Side-chain swaps in a minibinder against a bacterial TIGR00153 family protein

The target is a bacterial TIGR00153 family protein, with the sequence: MISQFLAKILPPTENRFYTFFEEAAEVCELSAQLFYQIVHSDPKERDTCLIHTKSYKKRAVDALEGSLTLLNSSFITPIDREDIQLISTSLYKCTKSILKACGNLRSYNIDFYNDIVKNQAEILIRSTEELLNIITSFRKASSLEEVTQISRRIKEIENRGDEILASATEELFSGKYDAIYVLKLRDIYKGIENAVDRCSIISDLIMSVVLKHN

The starting minibinder has the sequence: SLYEDLLAWNRGEVPEPDVMTAFERGMRAEGIPAIKYYEAYRRFLELARNARTPEEARRAFEQAVREARAQ

Co-folded model of the target and the binder:
């Protein structure tokens, strides 16, 4: 009875690491939603949308620092310490890449959102959604089969993102745009592709951990 | 809750990201795919424009869920 009461009030150390992972993955998805919102809205509304980036960055930092602080104060961890650090930092870097892309839309004064950035926004939302799914499955100790299926979907989404980037790059370097426009759009396209790639990298880290412990 | 956060936001007491976070958690709990969240959020805000009580906000949320599922 008393132990059940304490378990309700003080979650086990193991659950707290996974809680930080989920909080970090949630803010990745929020950041992807923000990018989607910006590129589907009138450019003049961009500054209002960008107000959210400070809050999302703070949440990402808090999740990272929470995980690393807990790591430093824990004798026993549910998985290897190096894996906790890699997952935590990779989740943070994913959000940071997305928020940087959001900020660059303003910094580069992008005044028209083409179909390419809109397609990238959809890919990013799907990738960050599946990232949260694999993190949740990881916490729940779901079967190897379930985790593997999520990882395969993340890879498929990344492959579609790579195809979009390849086609977009060919069009961007077609010779019909001035060099400054090419530099601006290339940075935006690469920024989102990097975030999608990080979702796949985190998925691979989780697969490695799951395989080590099965 | 989302409903109290919406009403507090309308009064200037909490920032919109708190409302957005609570909304997304609610939509995830209802099984709505993330690609639909932006349009569903805009629809929720429209439906809840005149909400004065948590129950009115809840009904707006439930309607936004039904519309997202129908798409």
């Amino acid at each position: 009875m008393i132990s059940q009461f304490l378990a309700k009030i003080l979650p086990p150390t193991e659950n707290r690491f996974y809680t930080f992972f989920e909080e970090a993955a949630e803010v990745c998805e929020l950041s992807a939603q923000l990018f989607y919102q910006i590129v589907h809205s009138d450019p003049k509304e961009r500054d209002t949308c960008l107000i959210h980036t400070k809050s999302y960055k703070k949440r990402a930092v808090d999740a990272l620092e929470g995980s690393l602080t807990l790591l430093n104060s824990s004798f026993i961890t549910p998985i290897d310490r190096e894996d906790i650090q890699l997952i935590s930092t990779s989740l943070y870097k994913c959000t940071k890449s997305i928020l940087k892309a959001c900020g660059n839309l303003r910094s580069y004064n992008i005044d028209f959102y083409n179909d390419i950035v809109k397609n990238q926004a959809e890919i990013l939302i799907r990738s960050t959604e599946e990232l949260l799914n694999i993190i949740t499955s990881f916490r729940k100790a779901s079967s190897l089969e379930e985790v593997t299926q999520i990882s395969r979907r993340i890879k498929e989404i990344e492959n579609r993102g790579d195809e979009i980037l390849a086609s977009a790059t060919e069009e961007l370097f077609s010779g019909k745009y001035d060099a400054i426009y090419v530099l601006k759009l290339r940075d935006i396209y690469k920024g989102i592709e990097n975030a999608v790639d990080r979702c796949s990298i985190i998925s691979d880290l989780i697969m490695s951990v799951v395989l080590k412990h099965n | 809750s989302l409903y109290e956060d919406l009403l507090a936001w309308n009064r200037g007491e909490v920032p919109e990201p708190d409302v957005m976070t609570a909304f997304e958690r609610g939509m995830r709990a209802e099984g709505i795919p993330a690609i639909k969240y932006y349009e569903a959020y805009r629809r929720f805000l429209e439906l809840a424009r005149n909400a004065r009580t948590p129950e009115e906000a809840r009904r707006a949320f439930e309607q936004a869920v039904r519309e997202a599922r129908a798409q």

Nothing here is measured; every structure and every effect on binding is a computed prediction.

1. Problem: The binder takes two swaps in helix 2, D to G at position 18 and R to L at position 25. D18 forms a salt bridge with target R59, and R25 forms one with target E26. Does the pair weaken or strengthen binding? Solution: It greatly weakens predicted binding, and the starting design remains the incumbent. No reliable bound arrangement emerges. Neither new residue can form a salt bridge, which may explain the drop, though their effects cannot be separated.

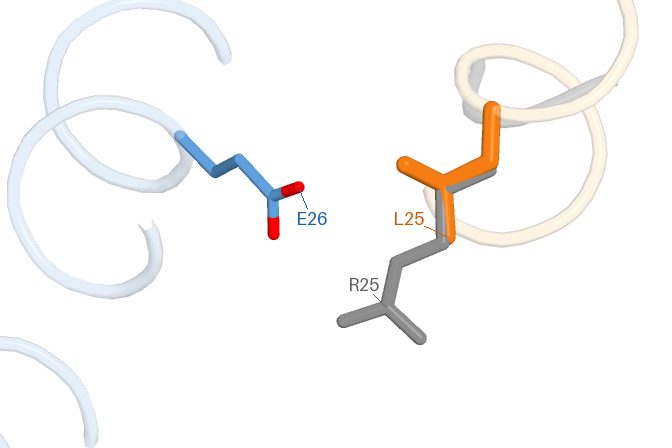
R to L at position 25 near target E26, overlaid on the earlier pose, with the old side chain gray, the new one orange and the target blue. Each close-up shows one of several predicted models, with close polar atoms joined by dashes; the discussion ignores those that don't recur across predictions.

2. Problem: This step swaps E to Y at position 16, R to M at position 25, I to Y at position 32 and Y to F at position 38. Binder E16 rests on target H52, R25 pairs with target E26, and loop residue I32 grazes target E129. In helix 3, Y38 lies against target Y36 and Q37 and hydrogen bonds to target S41. Do these swaps affect binding? Solution: They seem to: predicted binding falls sharply, and the incumbent stays. The binder's placement becomes uncertain. Losing the charge of R25 or the hydroxyl of Y38 could matter, but no single swap can be blamed.

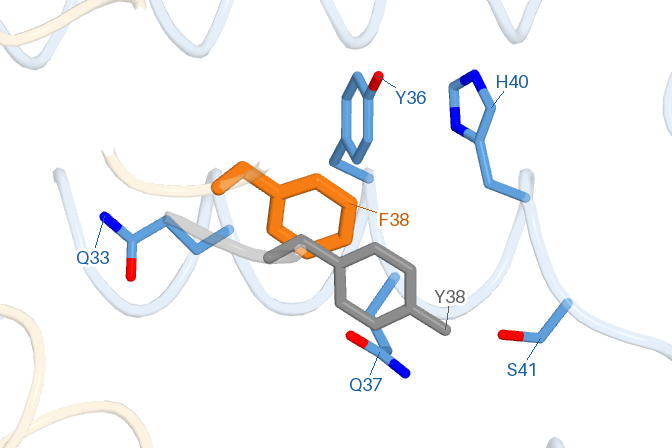
Y to F at position 38, with target Q33, Y36, Q37, H40 and S41.

3. Problem: Binder R28, in helix 2, makes a salt bridge with target E29 and leans on target L132. Is R to N at position 28 likely to make the binder stickier? Solution: No, it is predicted to be far less sticky, and the swap is dropped. No convincing complex forms. Asparagine is probably too short to reach the surface that arginine covers.

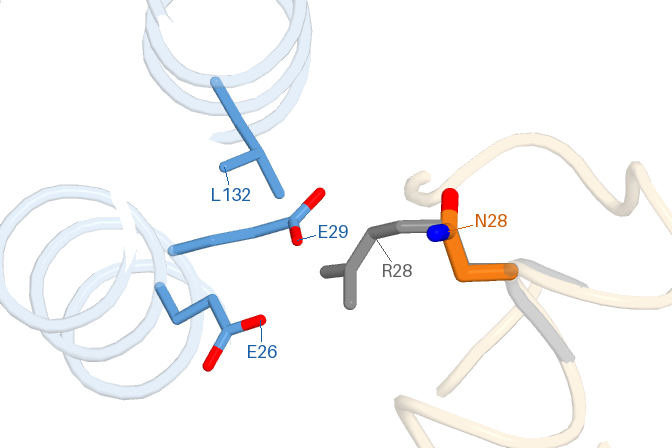
R to N at position 28, overlaid on the earlier pose, with target E26, E29 and L132.

4. Problem: A variant swaps P to A at position 33, a binder loop residue that only brushes target E129. Does it bind better or worse than the incumbent? Solution: Better; predicted binding improves, and it becomes the incumbent. A33 still just brushes E129. Binder R28 trades its salt bridge to target E29 for a hydrogen bond to target N133, while binder R25 settles against target E26 and nears the like charge of target R59. Removing the rigid proline may let the neighbouring helices seat differently.

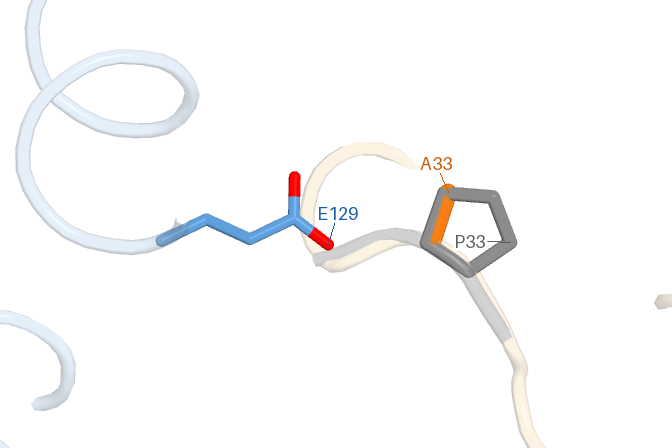
P to A at position 33, with target E129.

5. Problem: Binder P17, early in helix 2, sits against target H52. Does P to V at position 17 weaken or strengthen binding? Solution: It severely weakens modelled binding, so the incumbent holds. The variant has no dependable placement. Proline may help shape the start of the helix in this version of the binder.

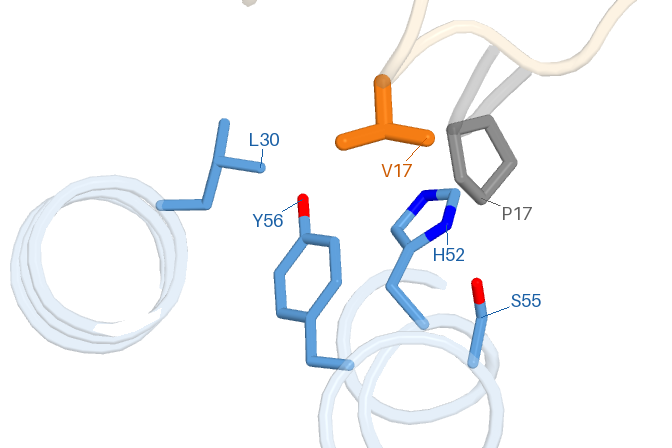
P to V at position 17, with target L30, H52, S55 and Y56.

6. Problem: Binder K36, in helix 3, has no lasting contact with the target. Does K to S at position 36 affect binding? Solution: It seems to: computed binding improves, and the swap is carried forward. S36 makes no lasting contact either, but binder Y37 now lies against target E29, and binder R25 loses its close packing with target E26. The benefit is presumably indirect, and the contacts do not clearly explain it.

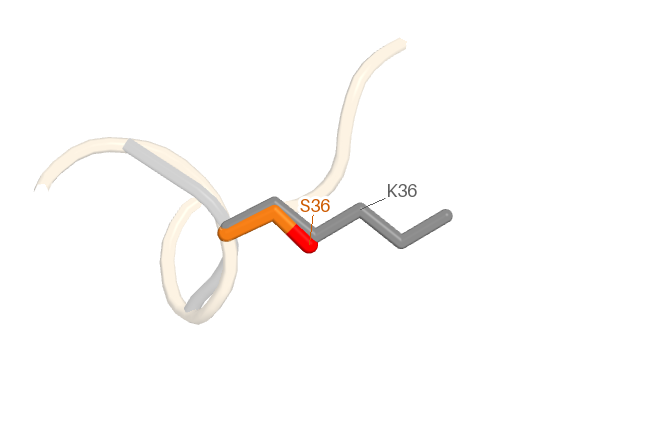
K to S at position 36, with no target residue near enough to draw.

7. Problem: With S36 in place, binder P17 rests against target H52 and S55. Is P to V at position 17 likely to make this incumbent stickier? Solution: No, the prediction is much less sticky, and proline stays. Again no clear bound arrangement appears, suggesting that S36 does not make up for whatever proline supplies here.

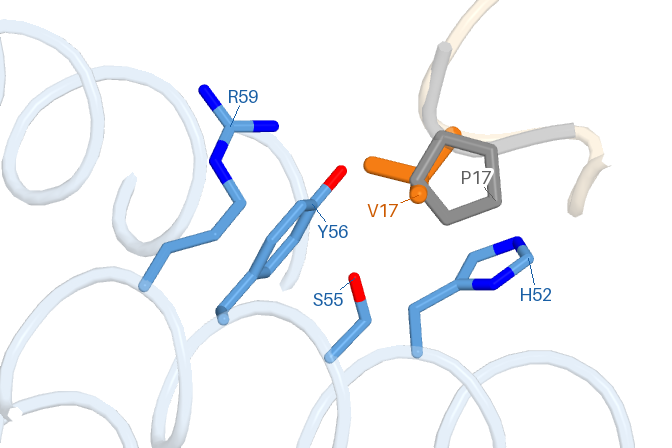
P to V at position 17, overlaid on the earlier pose, with target H52, S55, Y56 and R59.

8. Problem: A variant swaps M to F at position 20, in helix 2, where methionine lightly touches target L30, Q37, H52 and Y56. Would it bind better or worse than the incumbent? Solution: Far worse; predicted binding drops, and the variant is set aside. Its position on the target is unresolved. A rigid ring may fit less easily than flexible methionine among the present neighbours.

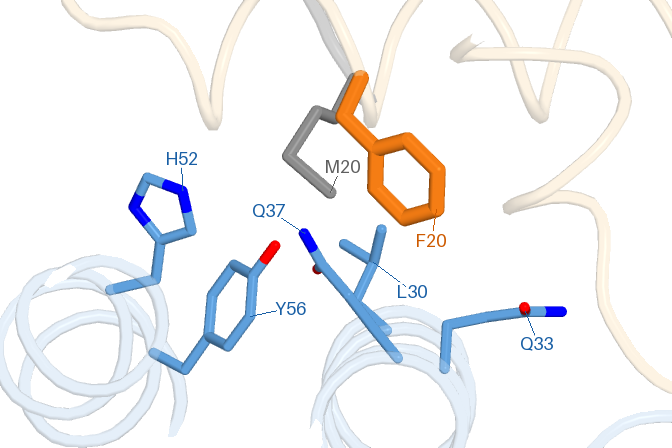
M to F at position 20, overlaid on the earlier pose, with target L30, Q33, Q37, H52 and Y56.

9. Problem: Binder E24, in helix 2, lies against target L30 and close to the negative charge of target E29. Does E to T at position 24 weaken or strengthen binding? Solution: It strengthens predicted binding and gives a new incumbent. T24 only skims target L30, while binder M20 gains packing against target Q33. A small neutral side chain probably helps by removing the repulsion between two glutamates.

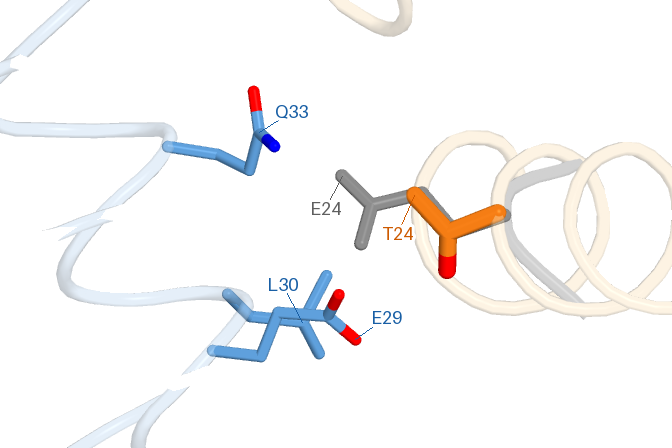
E to T at position 24, with target E29, L30 and Q33.

10. Problem: This step combines M to F at position 20 with N to D at position 50. Binder M20 now rests on target Q33, and loop residue N50 has no consistent target contact. Does the pair affect binding? Solution: It seems to: modelled binding improves, and both swaps are kept. F20 covers target L30 and Q33, D50 stays out of the interface, and binder Y38 loses its hydrogen bond to target S41. The smaller T24, one helical turn away, may make room for the ring that fares poorly in step 8, though D50 could also contribute.

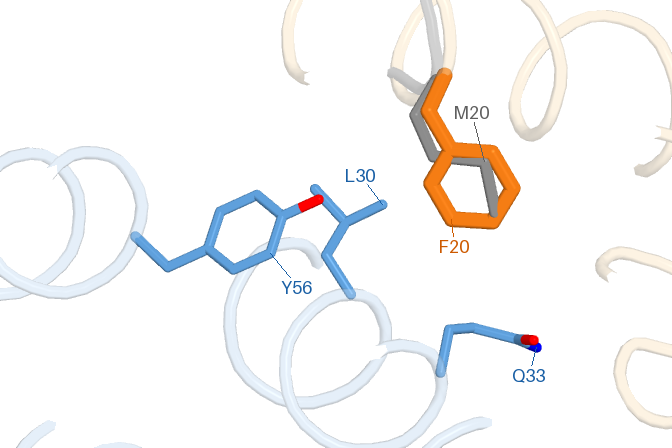
M to F at position 20, with target L30, Q33 and Y56.

11. Problem: Binder A68, in helix 4, makes no stable contact with the target. Is A to V at position 68 likely to make the binder stickier? Solution: No, predicted binding is about the same, and the incumbent is unchanged. V68 does not engage the target either, which probably explains the lack of effect.

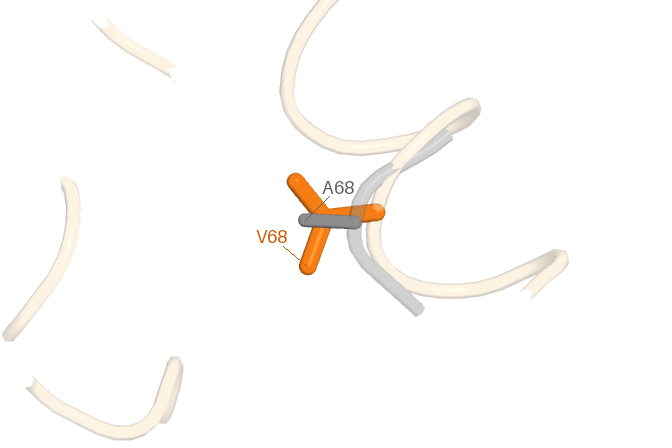
A to V at position 68, with no target residue near enough to draw.

12. Problem: A variant swaps P to V at position 17, A to G at position 40, A to S at position 48 and A to V at position 68. Binder P17 lies against target H52, S55 and Y56, while the alanines, in helices 3 and 4, have no regular target contact. Does it bind better or worse than the incumbent? Solution: Better; computed binding improves, and all four swaps carry forward. V17 meets the same residues as proline, the other three stay off the interface, and binder Y38 regains its hydrogen bond to target S41. Valine's fit seems to depend on its setting, perhaps on F20 and T24 or on the accompanying swaps. The gain cannot be assigned to any one change.

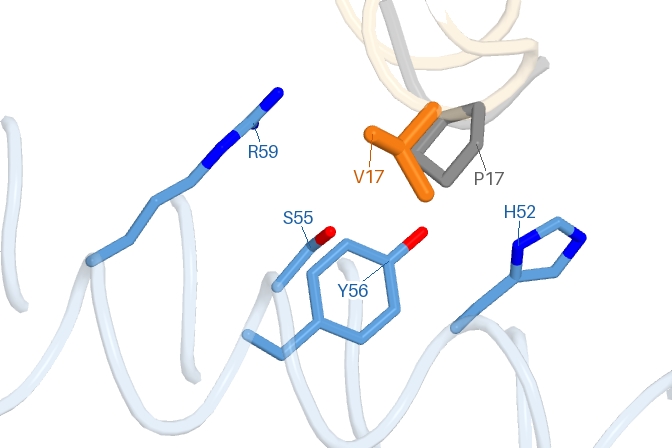
P to V at position 17, with target H52, S55, Y56 and R59.

13. Problem: Binder Y37, in helix 3, lies across target E29 and Q33. Does Y to Q at position 37 weaken or strengthen binding? Solution: It greatly weakens predicted binding, so tyrosine stays. Binder Q37 hydrogen bonds to target Q33, and binder Y38 gains a hydrogen bond to target Q37. However, Y38 loses its packing against target Y36, binder V17 loses its packing against target H52, and the backbone of binder A34 no longer bonds to target Q33. The aromatic ring likely seats the wider interface in a way the new hydrogen bonds cannot replace.

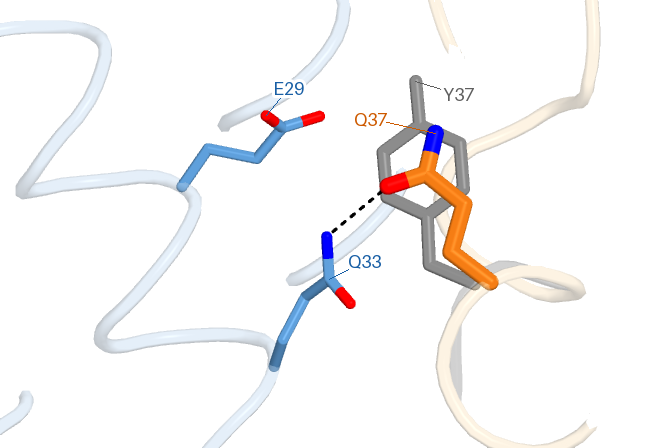
Y to Q at position 37, with target E29 and Q33.

14. Problem: This step swaps E to L at position 16 and A to I at position 34. Binder E16 leans on target H52. Binder A34, in helix 3, nestles against target E129 and makes backbone hydrogen bonds to target Q33 and E129. Do these swaps affect binding? Solution: They seem to: predicted binding weakens drastically, and neither is kept. No trustworthy complex results. Branched isoleucine may block the close approach those backbone bonds need, although L16 may share the blame.

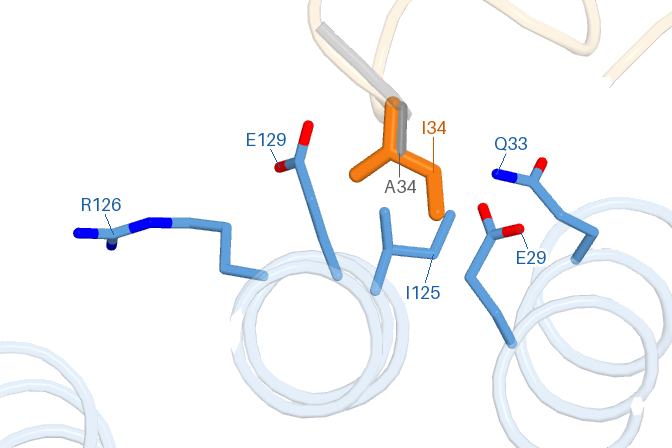
A to I at position 34, overlaid on the earlier pose, with target E29, Q33, I125, R126 and E129.

15. Problem: In helix 2, binder D18 pairs with target R59, while binder R28 rests on target L132 and hydrogen bonds to target N133. Are D to N at position 18 and R to K at position 28 likely to make the binder stickier? Solution: No, it is expected to be far less sticky, and the incumbent stands. N18 loses the salt bridge and finds no lasting partner. K28 keeps the bond to target N133 but not the packing on target L132. Either loss could account for the drop, conservative as both swaps look.

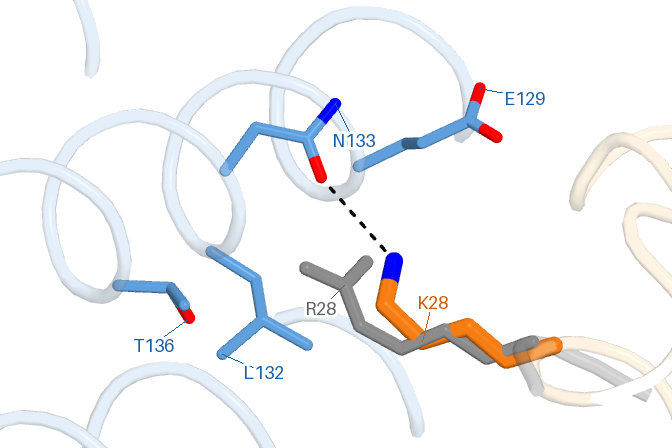
R to K at position 28, with target E129, L132, N133 and T136.

16. Problem: A variant swaps only A to H at position 34, where alanine sits against target E129 and bonds through its backbone to target Q33 and E129. Would it bind better or worse than the incumbent? Solution: Much worse in the prediction, and alanine stays. The binder finds no well-defined seat. This isolated swap supports the inference from step 14 that the site has little room for a larger side chain.

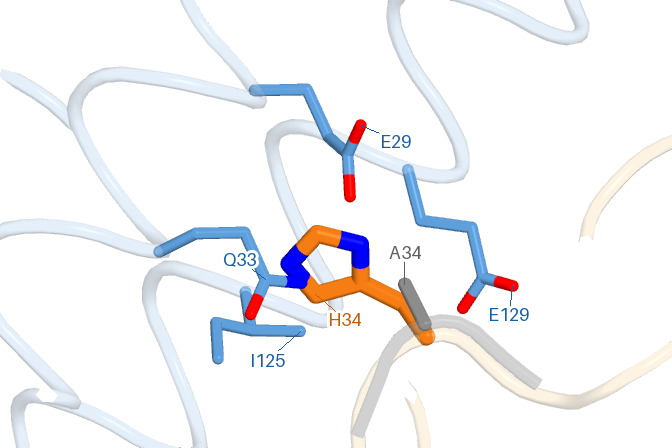
A to H at position 34, overlaid on the earlier pose, with target E29, Q33, I125 and E129.

17. Problem: Binder V17 touches target H52, S55 and Y56, and binder R28 engages target L132 and N133. Does combining V to I at position 17 with R to Y at position 28 weaken or strengthen binding? Solution: It sharply weakens computed binding, and both swaps are discarded. No reliable arrangement is found. Losing arginine is a plausible cause, given step 3, but the extra bulk of isoleucine may also matter.

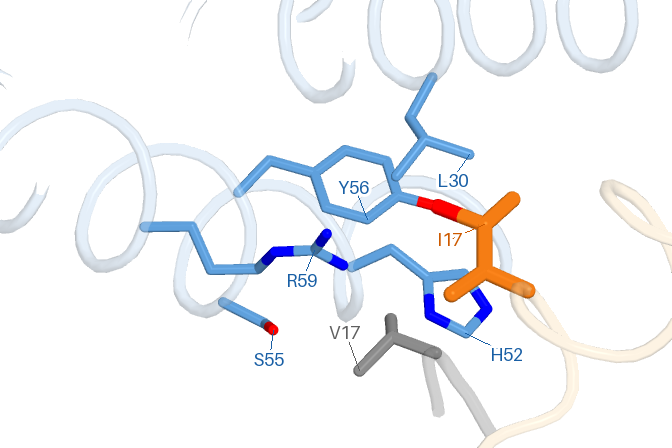
V to I at position 17, with target L30, H52, S55, Y56 and R59.

The best design overall is the incumbent from step 12. It has a confidently modelled interface and is predicted to bind far better than the start. Its new residues are V17, F20, T24, A33, S36, G40, S48, D50 and V68.

Its sequence is: SLYEDLLAWNRGEVPEVDVFTAFTRGMRAEGIAAISYYEGYRRFLELSRDARTPEEARRAFEQAVREVRAQ

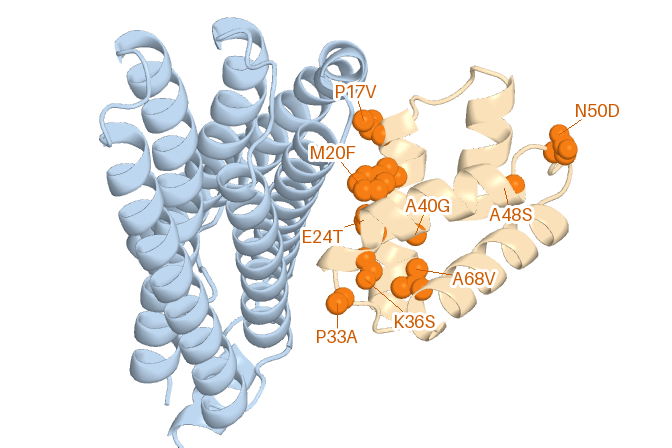
The whole final complex, with the target pale blue, the binder pale orange and the side chains that differ from the start as orange spheres.

What does this target want from a binder? The predictions favor an interface carried by binder helices 2 and 3. On helix 2, they favor complementary charges, with D18 facing target R59 and R25 facing target E26, although these positions change only alongside others. Binder T21 adds a hydrogen bond to target R59, and the long R28 reaches target L132 and N133. Position 24 does better as a small neutral threonine than as a glutamate beside target E29. Packing comes from binder E16 on target H52, a compact nonpolar residue at 17 on target H52, S55 and Y56, and F20 on target L30 and Q33. V17 and F20 depend on context, since each fares badly alone in earlier designs.

On helix 3, the predictions favor a tiny residue at 34, whose backbone can bond to target Q33 and E129. Beside it, hydrophobic I35 meets target Y36, E122 and I125, though no step tests it. They also favor an aromatic ring at 37 over target E29 and Q33, and retain Y38 against target Y36 and Q37; its hydrogen bond to target S41 appears dispensable. They argue against adding bulk at 34, trading the ring at 37 for a polar amide, replacing arginine at 28, stripping the charges at 18 and 25, or putting a negative charge at 24.